The target is a SWIM-type domain-containing protein from Methanomicrobiales.

Target sequence: MINPWVLLQSEKRLTGEGRRAIIHAYQERGEKAILAAEHGNVKKYIDFWVVVGRRDEYIVEDGFCTCDDFLYRGGECWHSIAVRIARCCSLFEEFDLYYHEKGTGEQQTIYGDEQNV

Starting nanobody, numbered sequentially along the chain: EVQVVESGGGLVQPGGSLRLSCAASGFTFSPNNYALAWYRQAPGNQHERVAIIFPGDFIKYPDSVKGRFTISRDNAKNTGYLQMNSLKSEDTAVYYCARIRLPRGGIRIKIYWGQGTQVTVSS

Co-folded model of the target and the binder:
């Protein structure tokens, strides 16, 4: 089977062949990763790659993710796969901000150390 | 009061070494929930992260310092370290320690910064 990362790196975009290779290699994790990358859920801040999930955000670095799947089991979670796709195919939104600064001036409720409400 | 304080900066010749320390007080930064990172900033430049250690001792360096810098921490002392070897003039900067609460379970990211320590690499 074709290594999807060789294909994506050479093409620099997510083709139909690239999609099929990712799904073949990773099954459901590949499907989730493709959807996340294509729907703008991969974001690059000055200091971190971030994947936006349904309720949480996840910091992703090469070989690391803050999600429970990675922290307890190791290996590639769909967040890491999503970042890898996004980087190869330029499917990410980039911010000239540090990640912790993204909420400054936004209307958000924050629990814990930063009680606004 | 939570405080994060760097020390160990100074003037050193090219090829020399320095060891920075990052002492924290007023709160114990759990290695399971907090990353430790070092950033630097030279005048006119953006901050650059030069080392990070995540939970599980997952460590990353940018290519500019890889092989020369080593991040570590002593959890019993609530203290982080950056060993800097083979220093170059390009490493001249203010170095900042960061204690980073990682986002999990609805908790948002928060960074506790030190005030910085100057490192100058010059003949």

However plausible, the structures and binding effects described here are computed predictions, not measurements.

What is the verdict on Gly105→Arg/Arg108→Gly in the binder's CDR3: tighter, looser or the same?

Prediction: Tighter. The pose shifts, and Arg105 forms a backbone hydrogen bond to target Asp56 and a salt bridge with Asp68. Position 108 has no steady contact either way, so the new charge pair may explain the gain, though neither replacement is tested alone. Both enter the working design, on which each step builds.

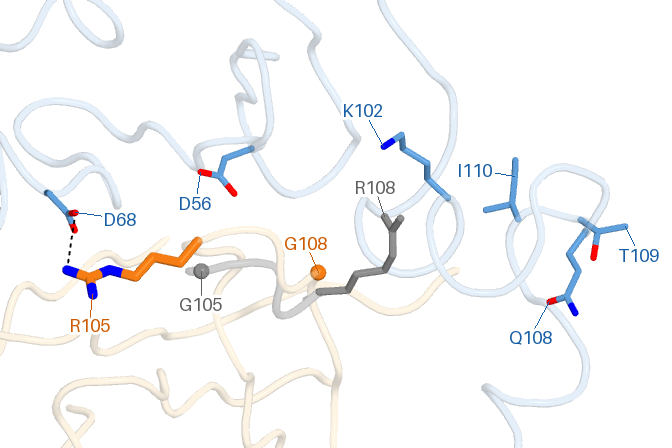
Gly105→Arg/Arg108→Gly near target Asp56 and Asp68, with old side chains gray, new ones orange and target residues blue. The close-ups each come from a single predicted structure, whose polar contacts are dashed; the text counts only contacts that most of the models share.

Does Arg104→Asn/Arg105→Tyr strengthen the binder's hold?

Prediction: No, binding weakens. Tyr105 hydrogen-bonds to target Asp68, but both salt bridges to that residue disappear, along with packing against Leu71. Neutral side chains probably suit this acidic spot less well. The arginines stay.

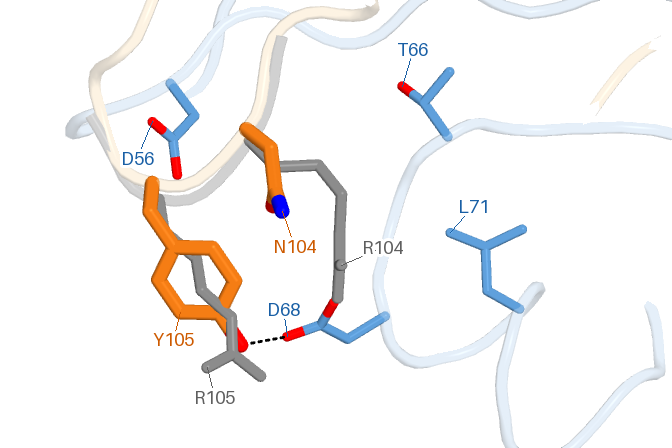
Arg104→Asn/Arg105→Tyr beside target Asp56, Asp68 and Leu71.

Is Ile52→Val/Phe58→Met, in CDR2, bad news for binding?

Prediction: Yes, binding suffers badly. The shorter Val52 no longer reaches target Phe48, while Met58 keeps target Gly63 but loses Phe64. Less hydrophobic contact with these two rings is a likely cause, and the pair is discarded.

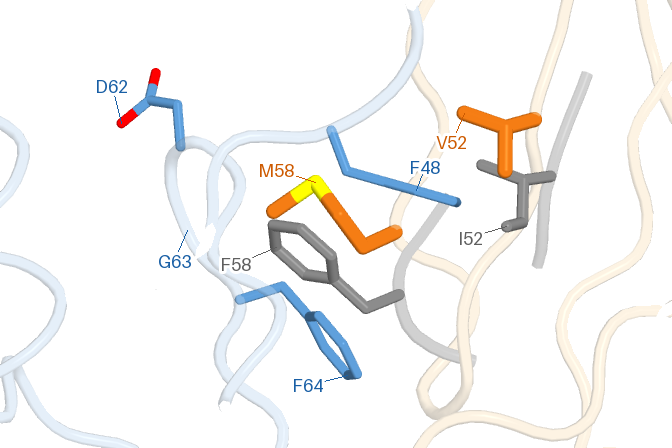
Ile52→Val/Phe58→Met with target Phe48, Gly63 and Phe64.

How does Phe58→Leu alter recognition of the target?

Prediction: Recognition is about unchanged. Leucine gives up target Gly63 but still lies against Phe64, suggesting that an aliphatic side chain can serve here. Elsewhere, binder Arg49 loses its salt bridge and binder Gln46 gains contact with target Tyr98. The working design keeps Phe58.

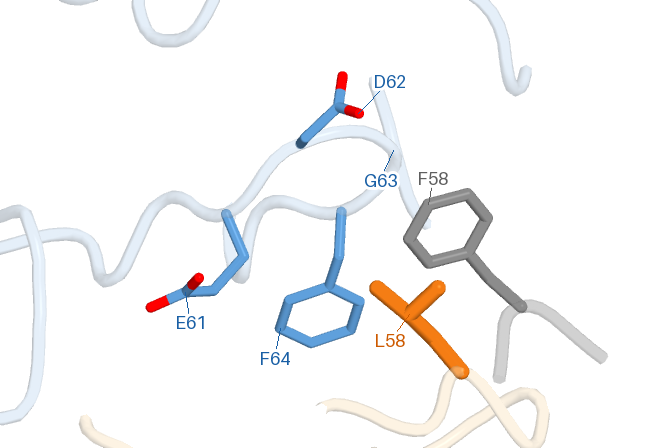
Phe58→Leu next to target Gly63 and Phe64.

Tighter, looser or the same with Pro103→Ile/Arg104→Ser?

Prediction: Much looser. Pro103 normally rests on target Ile59, and Arg104 engages target Asp68 and Leu71. The variant cannot be placed reliably, so there are no new contacts to explain the drop. It is set aside.

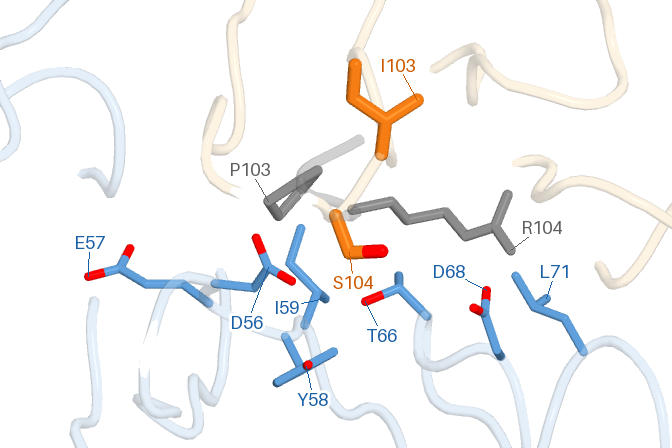
Pro103→Ile/Arg104→Ser with target Ile59, Asp68 and Leu71.

Does Phe54→Ser/Lys60→Arg give the binder a firmer grip?

Prediction: No, the grip weakens. Phe54 touches target Phe48, Ile59, Glu61 and Phe64, whereas the small serine reaches only Phe64. Arg60 moves its hydrogen bonding from the backbone of target Asp62 to Gly63 and Gly74. The pose shifts and two framework hydrogen bonds break, so the cost may be spread widely. Neither replacement is kept.

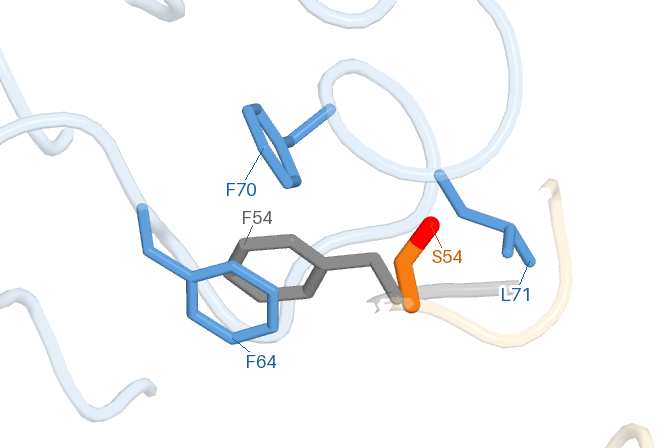
Phe54→Ser near target Phe64, with the old binder laid onto the new pose.

Does Lys60→Met spell trouble for binding?

Prediction: No, it is roughly neutral. Methionine cannot donate lysine's hydrogen bond to the backbone of target Asp62, but it settles against Glu61 and Asp62, which may compensate. Lys60 stays in the binder.

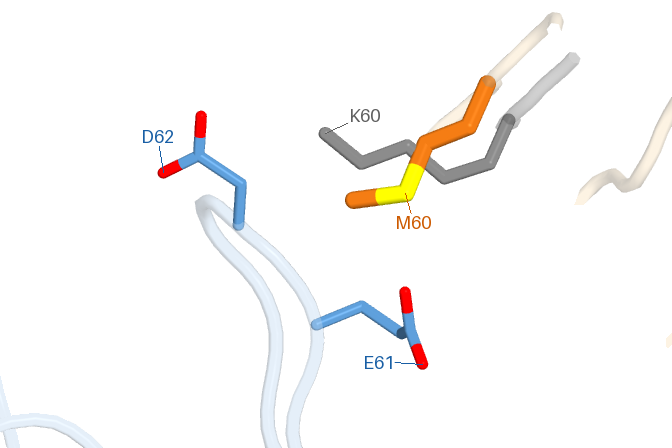
Lys60→Met beside target Glu61 and Asp62.

What does Leu102→Gly/Pro103→Trp do to recognition?

Prediction: Recognition worsens sharply. Gly102 loses target Thr66, and Trp103 takes up that contact in place of Ile59. In the shifted pose, binder Arg104 leaves target Asp68 and Leu71. Redistributing bulk appears to displace the loop, and the pair is dropped.

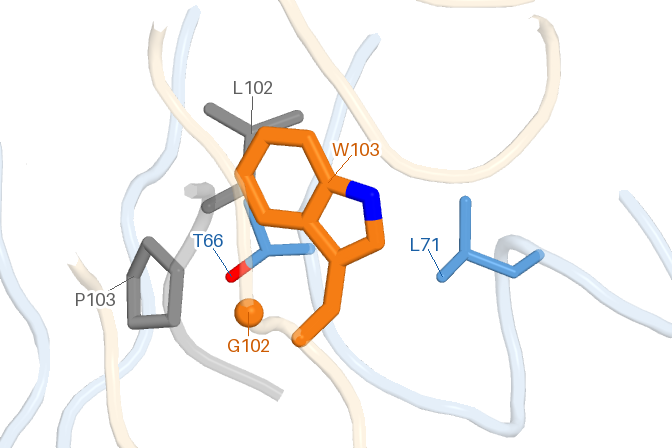
Leu102→Gly/Pro103→Trp near target Thr66 and Leu71, with the old binder overlaid on the new pose.

Is binding tighter, looser or the same after Leu102→Ile/Arg104→Ile?

Prediction: Far looser. Ile102 still meets target Thr66, but Ile104 finds no lasting partner, and neighbouring Arg105 also loses its salt bridge to target Asp68. This again points to the value of pairing that charge. The working design stands.

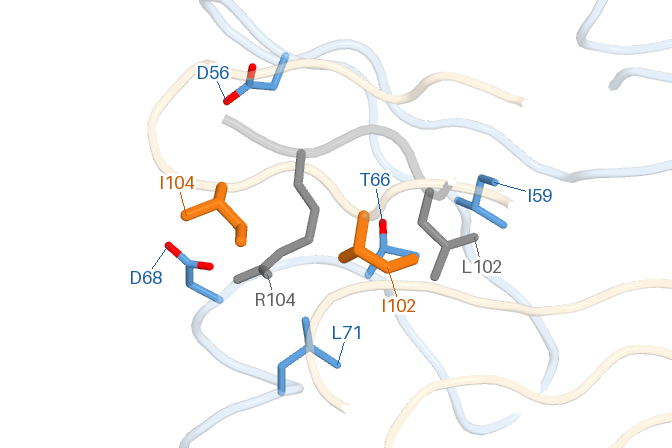
Leu102→Ile/Arg104→Ile with target Thr66, Asp68 and Leu71.

Does Pro103→Gly/Gly106→Pro strengthen binding?

Prediction: No, binding gets weaker. Position 103 lets go of target Ile59, and position 106 loses its backbone hydrogen bond to target Asp56. Proline has no amide hydrogen and restricts the backbone, so it may be a poor substitute for glycine at 106. The pair is not retained.

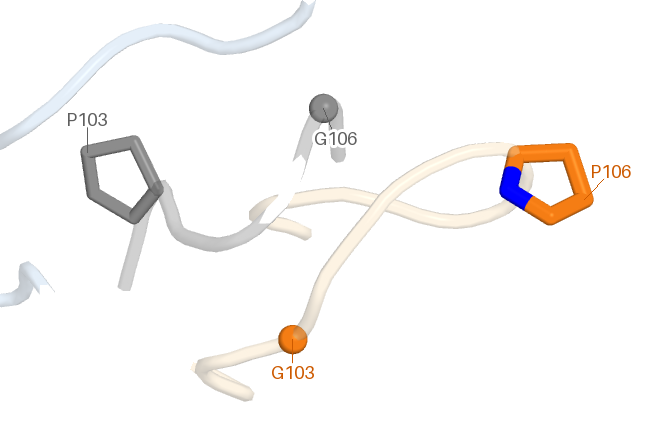
Pro103→Gly/Gly106→Pro, with the old binder laid onto the new pose and no target residue close enough to draw.

Is Phe54→Met/Ile107→Lys bad news for the interface?

Prediction: No, binding stays about level. Met54 holds target Glu61 and Phe64 but loses Phe48 and Ile59, while Lys107 only grazes target Asp56. Two polar framework contacts go, perhaps offset by a new hydrogen bond from binder Arg104 to the backbone of target Thr66. Nothing is carried forward.

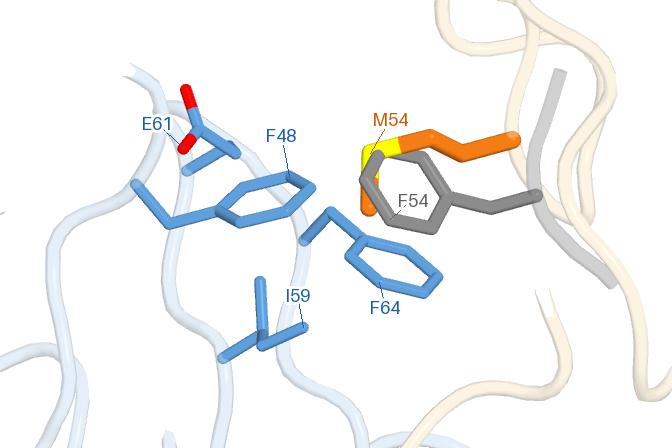
Phe54→Met among target Phe48, Ile59, Glu61 and Phe64.

How does Pro103→Arg/Gly106→Tyr change the way the binder recognises the target?

Prediction: Recognition becomes much worse. Arg103 loses target Ile59, and Tyr106 trades the hydrogen bond to target Asp56 for contact with Arg55. The pose shifts, and binder Arg104 parts from target Asp68 and Leu71. The larger side chains may crowd the loop out of place, and both are rejected.

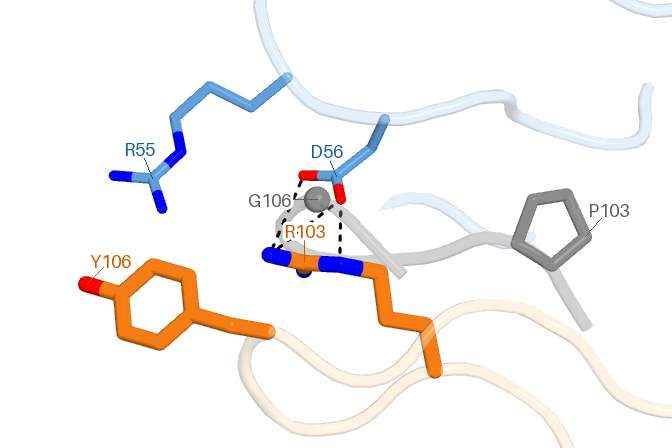
Pro103→Arg/Gly106→Tyr near target Arg55 and Asp56, with the old binder laid onto the new pose.

What is the verdict on Phe54→Val/Pro103→Asn?

Prediction: Far looser. Both original residues touch target Ile59, and replacing them may undermine that hydrophobic patch. With no dependable pose for the variant, the cause remains uncertain. The working design is unchanged.

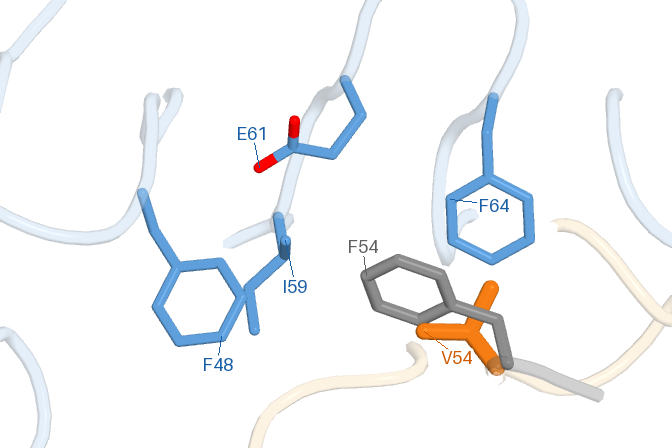
Phe54→Val among target Phe48, Ile59, Glu61 and Phe64, with the variant laid onto the earlier design's pose.

Does Phe58→Ser/Leu102→Val strengthen the hold on the target?

Prediction: No, it weakens greatly. Ser58 loses target Gly63 but still touches Phe64, and Val102 still meets target Thr66. Smaller side chains probably bury less surface, though the contacts alone do not explain so large a drop. Neither is kept.

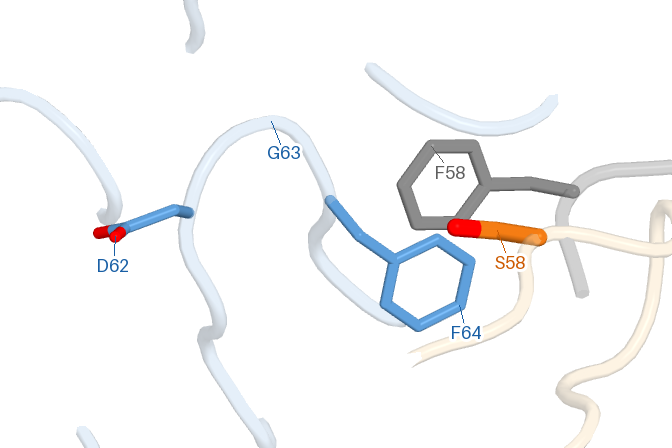
Phe58→Ser beside target Asp62, Gly63 and Phe64.

Is Phe54→Tyr bad news for binding?

Prediction: No, good news: binding rises. The ring loses target Phe48 but stays against Ile59, Glu61 and Phe64, and the residue now hydrogen-bonds to Glu61. Tyrosine seems suited to a patch where a carboxylate lies among hydrophobic groups. Tyr54 joins the working design.

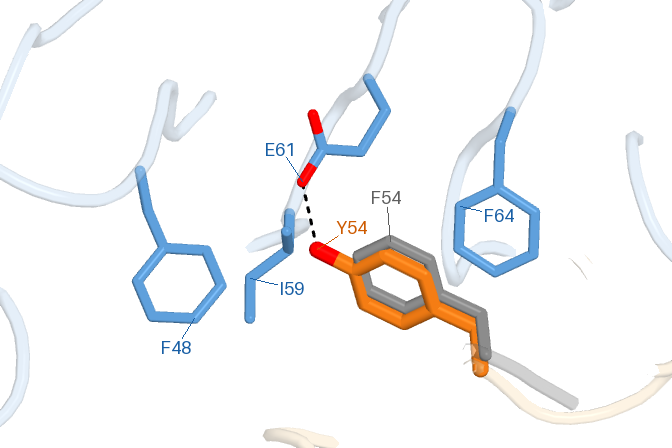
Phe54→Tyr with target Phe48, Ile59, Glu61 and Phe64.

How does Gly56→Ile/Pro103→Gly alter recognition?

Prediction: Recognition improves. Binder Gly56, in CDR2, has no steady partner, whereas isoleucine reaches target Phe64 and Leu71. Gly103 gives up target Ile59 and Tyr99, while binder Pro55 gains target Leu71 and binder Lys60 forms a salt bridge with target Asp62. The wider CDR2 contact may outweigh the loss, though the two replacements cannot be credited separately. Both are carried forward.

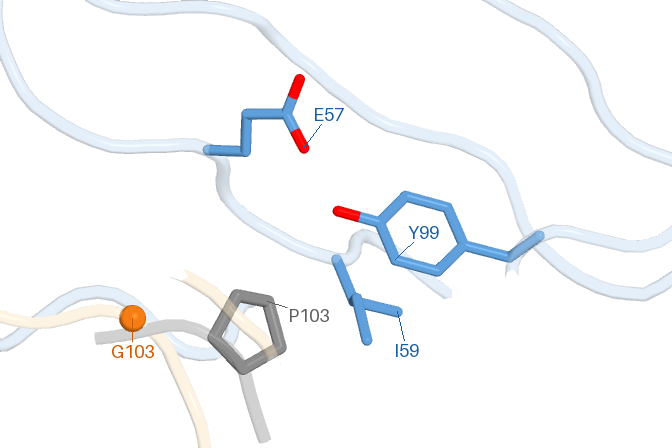
Pro103→Gly near target Glu57, Ile59 and Tyr99.

Tighter, looser or the same with Ile56→Phe/Lys60→Arg?

Prediction: Looser. Phe56 keeps target Leu71 but exchanges Phe64 for Tyr72. Arg60 hydrogen-bonds to the backbone of target Asp62 instead of pairing with its charge. Each replacement preserves the general chemistry, so shape and reach probably matter. Ile56 and Lys60 remain.

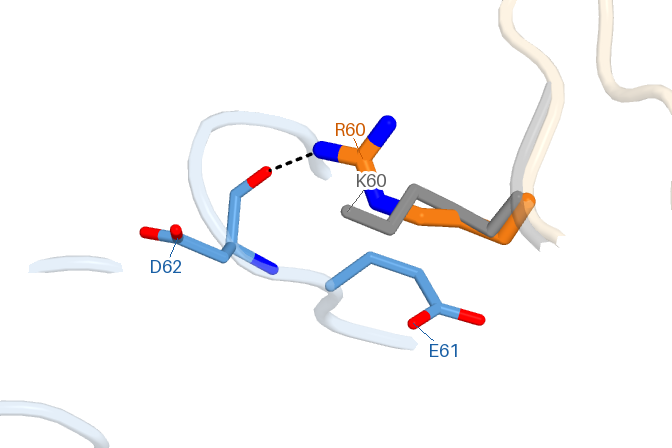
Lys60→Arg beside target Glu61 and Asp62.

Does Gly103→His/Ile109→Met strengthen binding?

Prediction: No, binding weakens. His103 lies against target Asp56 and Glu57 and hydrogen-bonds to the latter's backbone. Met109 keeps target Tyr99 and gains His100 but leaves Glu57 and Ile59, and binder Lys60 loses its salt bridge. The losses appear to outweigh the gains, and the pair is dropped.

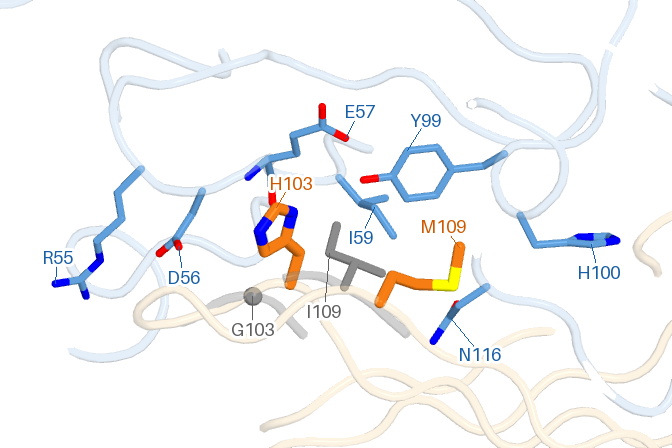
Gly103→His/Ile109→Met with target Asp56, Glu57, Ile59, Tyr99 and His100.

The best design overall carries Phe54→Tyr/Gly56→Ile/Pro103→Gly/Gly105→Arg/Arg108→Gly. It is predicted to bind far better than the start, with a confidently modelled interface.

Final sequence: EVQVVESGGGLVQPGGSLRLSCAASGFTFSPNNYALAWYRQAPGNQHERVAIIYPIDFIKYPDSVKGRFTISRDNAKNTGYLQMNSLKSEDTAVYYCARIRLGRRGIGIKIYWGQGTQVTVSS

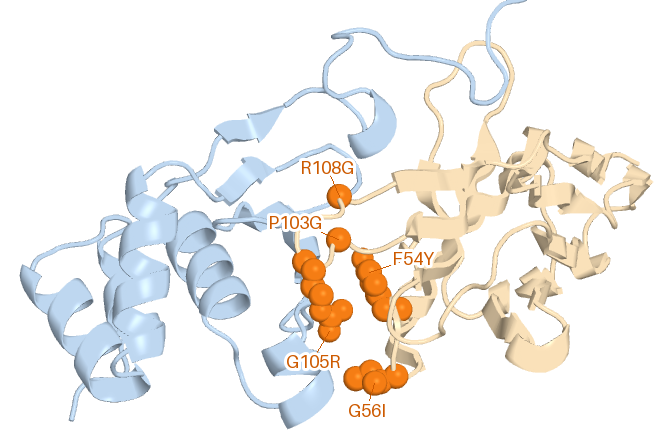
The whole final complex, with the target pale blue, the binder pale orange and side chains that differ from the start as orange spheres.

The predictions favor a CDR2 that covers the target's hydrophobic patch: Ile52 on target Phe48, Ile56 on target Phe64 and Leu71, and phenylalanine or leucine at 58 on Phe64. Tyr54 combines packing with a hydrogen bond to target Glu61, and Lys60 pairs with target Asp62.

In CDR3, they favor Arg104 facing target Asp68, Leu102 on target Thr66, and Ile109 against target Ile59 and Tyr99. Arg105 and Gly106 hold target Asp56 through backbone hydrogen bonds, although Arg105's salt bridge is absent from the final model. Framework Tyr39, His47 and Arg49 add polar contacts to target Asp47, Tyr98 and Glu61.

The predictions argue against neutral residues at 104, small ones at 54, anything larger than proline at 103, and replacing Gly106. These warnings all come from paired replacements, so the blame on any single position is an inference.